Biochemist: The target is an Hpt domain-containing protein from Vibrionaceae.

Its sequence is: MPELIQFYIIESKERVGIISKAEKEKDFQTLEFETHTLGSSALTLGNIALSAISREIELHCMQQQFDEALEKSALLPDIASKSFSALETRNAQGFTK

The starting minibinder is: MSEEVRRLAERYREVRRNPPREPDPEVLEIFERAVELFLESGDERDRAIAAYIAMLAAELVIDVAYPGDPEIVRIIRKYKNRAIQFLRSL

Folding the sequences together gives this model.
């Protein structure tokens, strides 16, 4: 479990960086794909808050609501950072059954 | 984690740095190897990381490397879902 959580955090931080670049470049195809992937991986690992905003951005892209997608994407890095810090803390303390 | 799983993770990261512009068998090979390690490894940590890589590679196979082939998509989704179920059981 601890190694999996570390791998998830490292991989997901890179994905947030790709999402931020896509937001700045208005690359909505990349934005949709990467928020889809982040939403799925976050939900799988129990990171509900990160999954929720990721799926919201993905839905905006799918519905061609591009201004809304960009607005939400700009909020993602702070939400992700807080989520990753909480997981790192939980991981260092150990998970109970 | 084993050196084999570490190398597989690095192969996946390299694909992400140089995304394929056309269907690329390297993405499918990464997925297939991840599934093999997920199903066959005796080390639970290796299985967990391999399952996670399989889940990630599945998205690339479906959406970037081999779009629109419904039979490939069905098979990839089957193993993606098994990987997700395993990860959630941890």

Structural biologist: All the structures and outcomes here are computed predictions, not measurements.

Biochemist: What does Arg16Tyr do in the binder's first helix?

Structural biologist: That design is predicted to bind worse than the start. Arg16 forms salt bridges with the target's Glu11 and Glu34, though it sits near the like charge of Arg15. Tyrosine instead hydrogen-bonds to the target's Arg15 and Glu34 and rests against Ile18. A bulky ring may fit poorly in this charged patch.

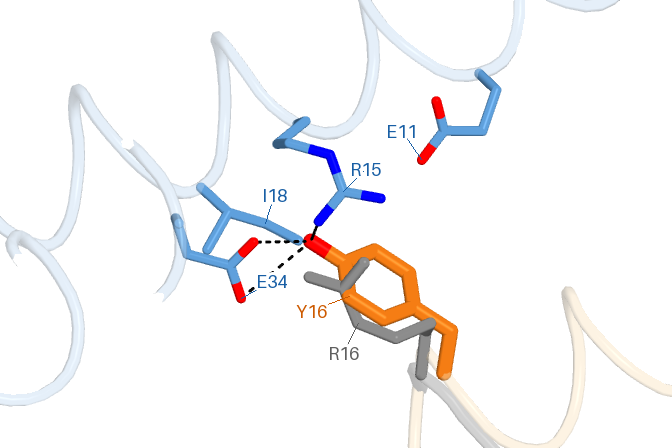
Arg16Tyr, with the old side chain gray, the new one orange, and target residues Glu11, Arg15, Ile18 and Glu34 blue. Here and below, any dashes link polar atoms that lie close in one sampled model; a bond that most other predictions lack is treated as absent in the text.

Biochemist: What about Leu56Gln, in the third helix?

Structural biologist: It is also predicted to bind worse than the start. Leucine lies against the target's Glu11, whereas glutamine only grazes Glu11, Arg15, Thr37 and Ser41. The amide seems to give up nonpolar packing without finding a steady hydrogen bond in return.

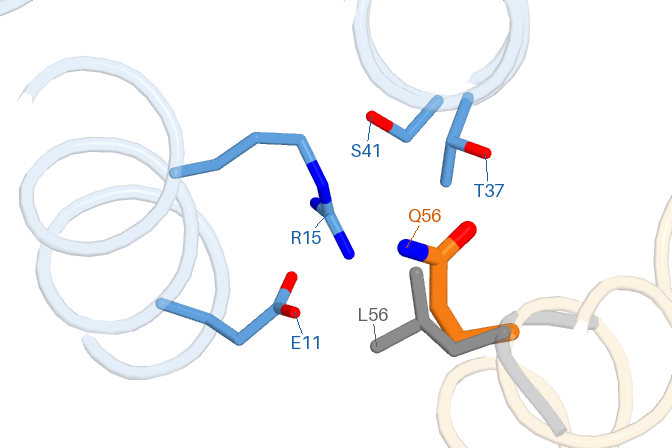
Leu56Gln with target residues Glu11, Arg15, Thr37 and Ser41.

Biochemist: And Leu60Met, one turn further along?

Structural biologist: Predicted binding is about the same, so the start remains the best design so far. Leucine sits against the target's Phe33, and methionine makes only light contact with that ring. The looser fit appears to cost little.

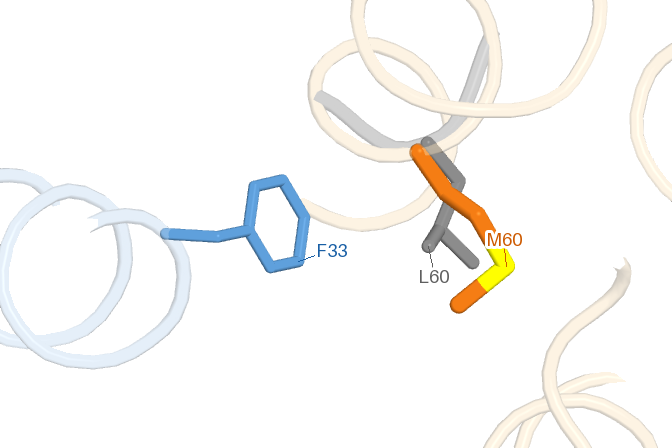
Leu60Met beside the target's Phe33.

Biochemist: How does Ile49Met + Asp63Tyr compare?

Structural biologist: This design is predicted to bind much better. Both positions are on the third helix. Ile49 contacts only the target's Phe7, while methionine also reaches Glu3 and Leu4. Tyr63 keeps aspartate's contact with the target's Phe33 and adds His36. A flexible nonpolar chain and a ring among other rings plausibly cover these surfaces better, though I can't divide the credit. Both mutations are carried forward.

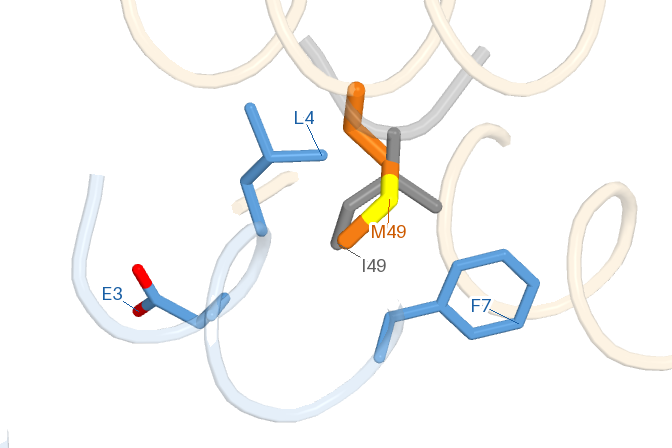
Ile49Met with target residues Glu3, Leu4 and Phe7.

Biochemist: On that background, what happens with Met55Glu + Glu59Ala?

Structural biologist: The pair is predicted to bind worse. In the middle of the third helix, Met55 rests on the target's Ser40 and Ser41, while glutamate hydrogen-bonds to Ser40 and Thr44. Ala59 loses the hydrogen bond to the target's His36 and only brushes Phe33 and Thr37. Partly burying a charge at position 55 may cost more than the new bonds repay, but this design alone can't separate the mutations.

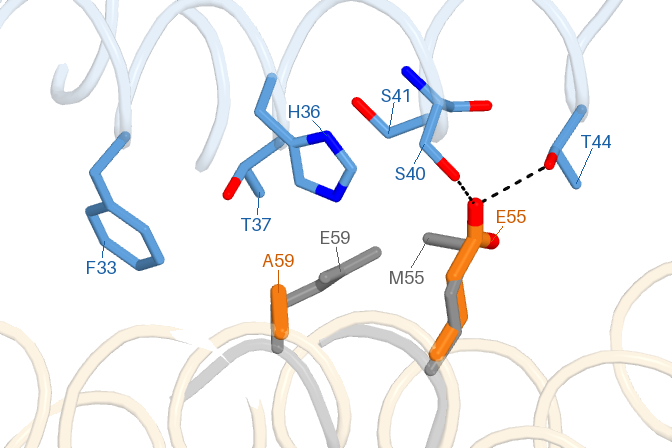
Met55Glu + Glu59Ala with target residues Phe33, His36, Thr37, Ser40, Ser41 and Thr44.

Biochemist: What about Met1His + Ala9Ile, at the binder's N-terminus and in its first helix?

Structural biologist: It is predicted to bind worse than the best design so far. Position 1 still touches the target's Glu3, and position 9 its Phe7, so the local contacts explain little. Elsewhere, binder Tyr52 loses target Leu45 and binder Ile84 loses target Thr44, which may reflect a shift in how the binder sits.

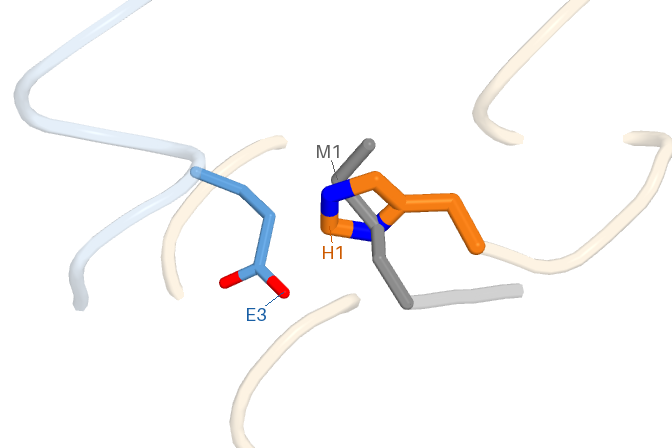
Met1His beside the target's Glu3.

Biochemist: What does Leu60Ile do?

Structural biologist: With isoleucine, the design is predicted to bind better, and the mutation is kept alongside Met49 and Tyr63. The side chain stays nonpolar but branches closer to the backbone. It touches the target's Phe33 more lightly than leucine does, so the contacts don't account for the gain.

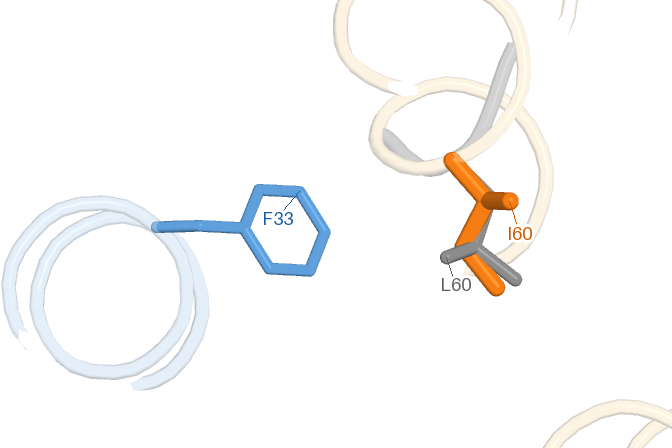
Leu60Ile beside the target's Phe33.

Biochemist: How does Met49His + Ile53Tyr fare?

Structural biologist: It is predicted to bind much worse. His49 meets the same target residues as methionine: Glu3, Leu4 and Phe7. A turn away, Ile53 only skims Phe7, while tyrosine presses against it and hydrogen-bonds to the target's Glu11. However, the binder's Tyr52 loses contact with the target's Phe7 and Ser41. The added ring may crowd its neighbor, or histidine may be too polar for this patch.

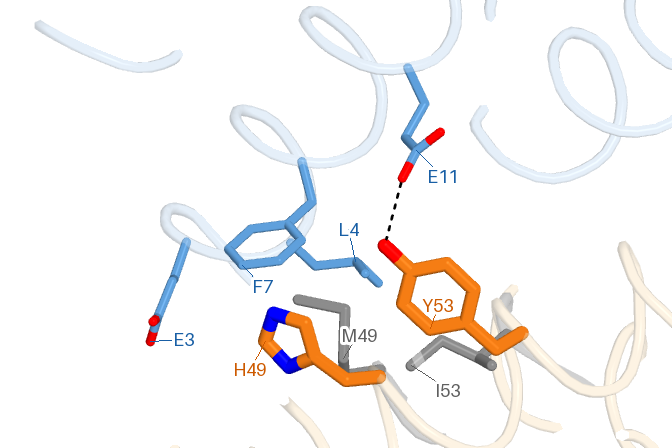
Met49His + Ile53Tyr with target residues Glu3, Leu4, Phe7 and Glu11.

Biochemist: And Met55Asn + Leu87His?

Structural biologist: Here too, predicted binding is much worse. The shorter, polar Asn55 gives up methionine's contacts with the target's Ser40 and Ser41 and finds no lasting replacement. On the binder's fourth helix, His87 still meets the target's Thr44, but Ile84 and Arg88 lose their packing against it, and Arg88 also leaves target Leu43. Together, the polar replacements seem to loosen this side of the interface.

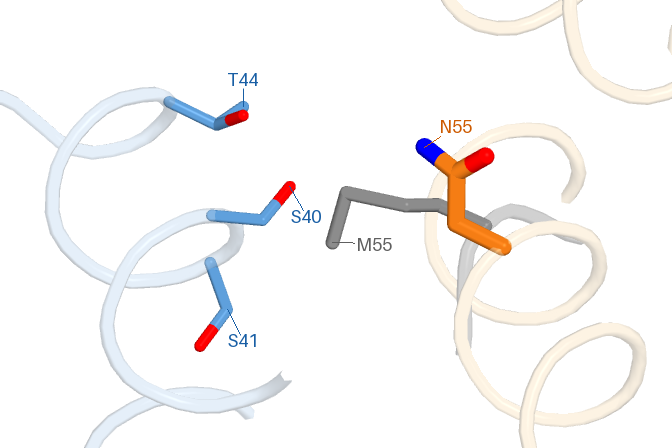
Mett55Asn with target residues Ser40, Ser41 and Thr44.

Biochemist: Back in the first helix, what comes of Ala9Val + Tyr12Arg?

Structural biologist: That design is predicted to bind much worse. Valine keeps alanine's contact with the target's Phe7. Tyr12 lies against the target's Glu11, and arginine turns that into a salt bridge but brings its positive charge near the target's Arg15. Repulsion there, or a branched side chain fitting awkwardly at position 9, could outweigh the new bridge.

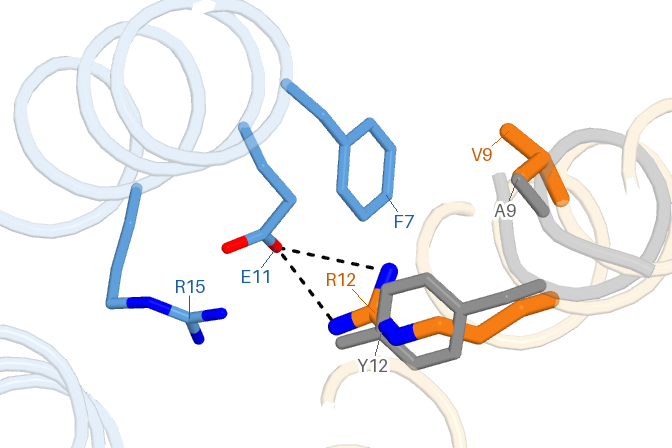
Ala9Val + Tyr12Arg with target residues Phe7, Glu11 and Arg15.

Biochemist: What about Met49Phe + Tyr52Leu?

Structural biologist: Compared with the best design so far, it is predicted to bind much worse. Phe49 retains the contacts with the target's Glu3, Leu4 and Phe7. From the third helix, Tyr52 spans the target's Leu4, Phe7, Tyr8, Ser41 and Leu45, but leucine falls short of Ser41 and Leu45. That lost reach is a likely cause, although phenylalanine's bulk may contribute.

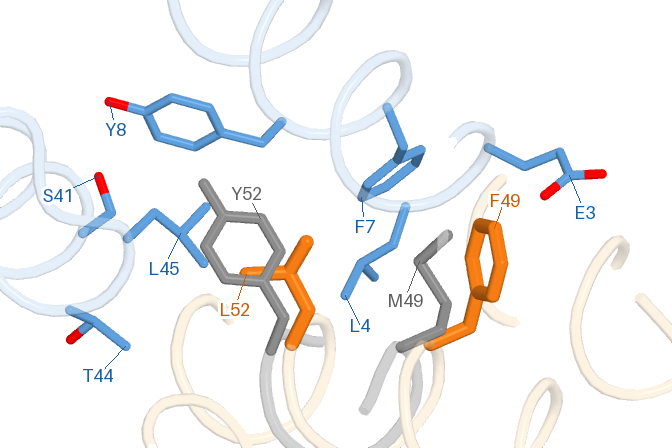
Met49Phe + Tyr52Leu with target residues Glu3, Leu4, Phe7, Tyr8, Ser41, Thr44 and Leu45.

Biochemist: What does Glu59Ala do by itself?

Structural biologist: Predicted binding is essentially unchanged, and the mutation isn't kept. Alanine still contacts the target's Phe33. Glutamate's hydrogen bond to the target's His36 disappears, but the binder's Lys80 forms one instead, perhaps compensating. This suggests that Met55Glu is the costlier half of Met55Glu + Glu59Ala.

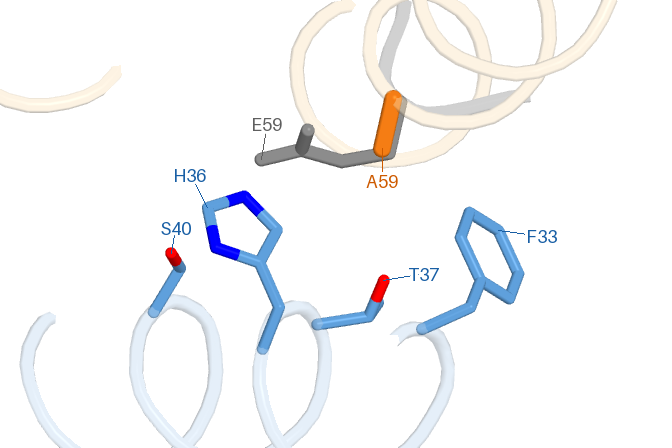
Glu59Ala with target residues Phe33, His36, Thr37 and Ser40.

Biochemist: And Ala9Tyr + Tyr52Ser?

Structural biologist: The combination is predicted to bind much worse. Tyr9 stays against the target's Phe7 and adds a hydrogen bond to Glu11. Ser52 keeps only Phe7, giving up the target's Leu4, Tyr8, Ser41 and Leu45. A ring added at position 9 apparently can't make up for the one removed at 52, and it may carry its own cost.

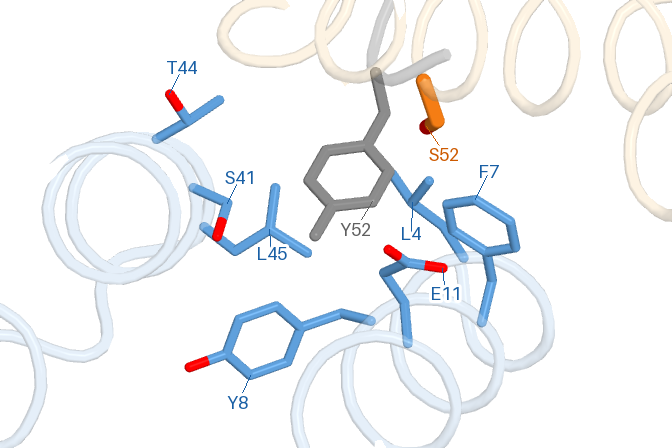
Tyr52Ser with target residues Leu4, Phe7, Tyr8, Glu11, Ser41, Thr44 and Leu45.

Biochemist: How does the single mutation Tyr52Glu compare?

Structural biologist: It is predicted to bind much worse. Glutamate touches the target's Leu4 and Phe7 and hydrogen-bonds to Ser41, but no longer reaches Tyr8 or Leu45. With no other mutation present, the effect traces to position 52. I infer that this largely hydrophobic site suits a broad aromatic ring far more than a carboxylate.

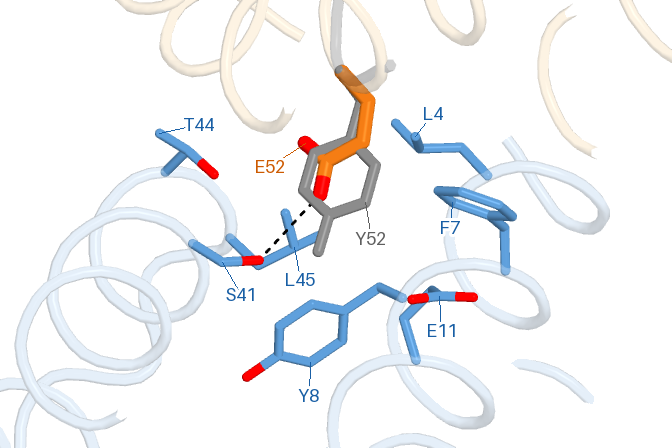
Tyr52Glu with target residues Leu4, Phe7, Tyr8, Glu11, Ser41, Thr44 and Leu45.

Biochemist: What happens with Arg13Met + Ile60Ser?

Structural biologist: It is predicted to bind about as well as the best design so far, and neither mutation is kept. In the first helix, Met13 trades arginine's salt bridge with the target's Glu14 for packing along Glu11 and Glu14, while staying on Phe7. Ser60, like isoleucine, only grazes the target's Phe33. The binder's Val64 leaves that ring as Pro20 arrives, so gains and losses may cancel.

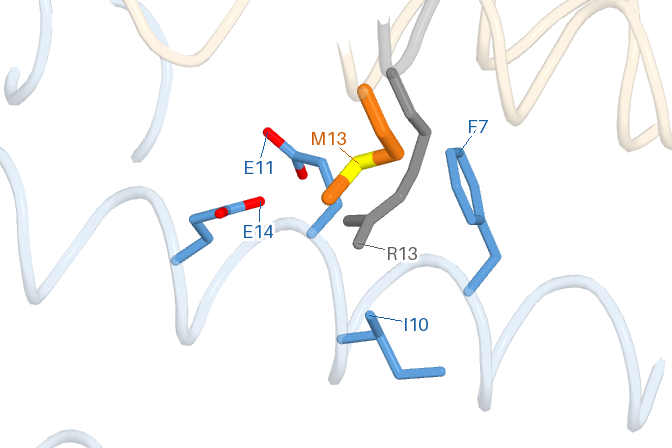
Arg13Met with target residues Phe7, Ile10, Glu11 and Glu14.

Biochemist: What about Met49Leu + Tyr52Asn?

Structural biologist: Predicted binding is worse. Leu49 keeps the target's Glu3 and Phe7 but misses Leu4. Asn52 holds the target's Leu4 and Phe7 while losing Tyr8, Ser41 and Leu45. Both replacements have less reach, so thinner coverage of the hydrophobic patch is a reasonable explanation.

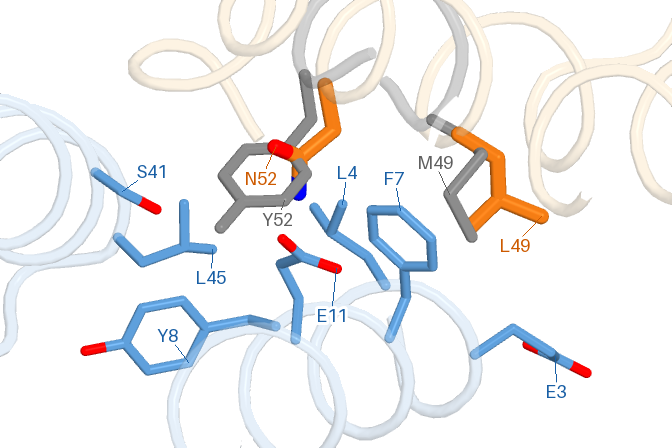
Met49Leu + Tyr52Asn with target residues Glu3, Leu4, Phe7, Tyr8, Glu11, Ser41 and Leu45.

Biochemist: And Arg16Ala + Ile76Ala?

Structural biologist: This design is predicted to bind better, and both mutations are carried forward. Ala16 gives up a salt bridge with the target's Glu34, making only glancing contact with Arg15, Ile18 and Glu34. It may relieve repulsion from the target's Arg15 without the bulk of tyrosine. The binder's Tyr52 also gains packing and a hydrogen bond with target Glu11. Position 76, in the fourth helix, has no persistent target contact before or after, but could act indirectly.

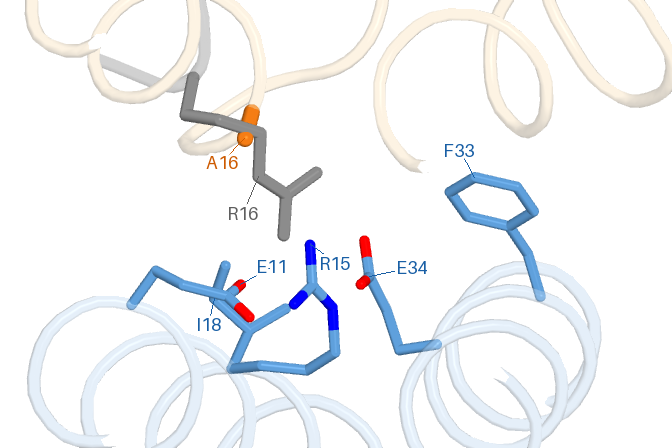
Arg16Ala with target residues Glu11, Arg15, Ile18, Phe33 and Glu34.

Biochemist: From there, what does Glu59Ala + Leu90Ile do?

Structural biologist: It is predicted to bind worse. In this background Glu59 hydrogen-bonds to the target's Ser40 as well as His36. Alanine loses both bonds, although binder Lys80 again picks up His36, and binder Tyr63 slips off that histidine. At the binder's C-terminus, isoleucine touches the target's Met1 just as leucine does. Since Glu59Ala alone is neutral in the earlier background, either Glu59 matters more here or Leu90Ile carries a cost.

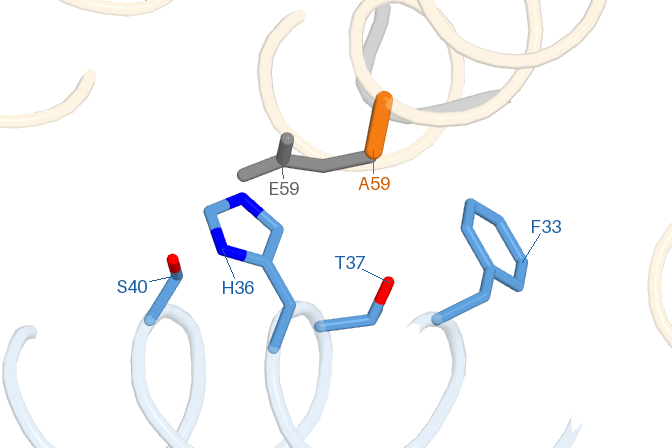
Glu59Ala with target residues Phe33, His36, Thr37 and Ser40.

Biochemist: Which design comes out best overall?

Structural biologist: The one carrying Arg16Ala + Ile49Met + Leu60Ile + Asp63Tyr + Ile76Ala. It is predicted to bind much better than the start, and its interface is modelled with confidence.

Its sequence is: MSEEVRRLAERYREVARNPPREPDPEVLEIFERAVELFLESGDERDRAMAAYIAMLAAEIVIYVAYPGDPEIVRIARKYKNRAIQFLRSL

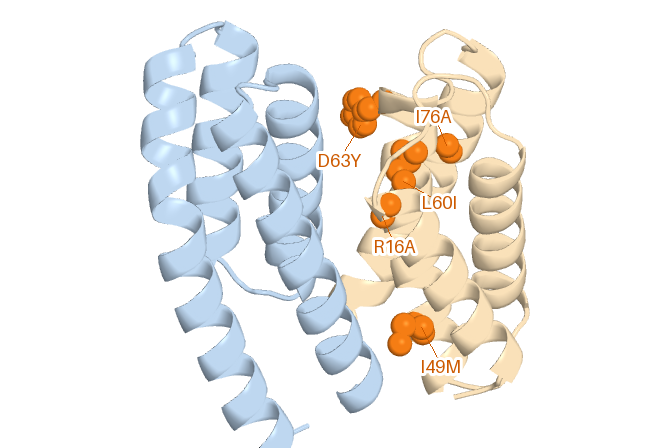
The whole final complex, with the target pale blue, the binder pale orange, and side chains that differ from the start as orange spheres.

Biochemist: So what does this target want from a binder?

Structural biologist: The predictions favor broad aromatic and nonpolar coverage from the binder's third helix. The clearest preference is for Tyr52, which reaches from the target's Leu4, Phe7 and Tyr8 across to Ser41 and Leu45. Met49 and Tyr63 are favored as a pair, the first on the target's Glu3, Leu4 and Phe7, the second on its Phe33 and His36. Between them, the predictions prefer nonpolar Met55 and Leu56, and isoleucine over leucine at position 60, though that position and Glu59 tolerate some changes.

By the target's Arg15, they favor a small, neutral residue at binder position 16, at least together with Ala76. They disfavor smaller or charged replacements for Tyr52 and polar ones at 55 or 56. Designs with more bulk at position 9, histidine at 49 plus tyrosine at 53, or arginine at 12 are also predicted to bind worse, though that evidence comes from paired mutations. Across these designs, a new hydrogen bond or salt bridge seldom makes up for lost packing.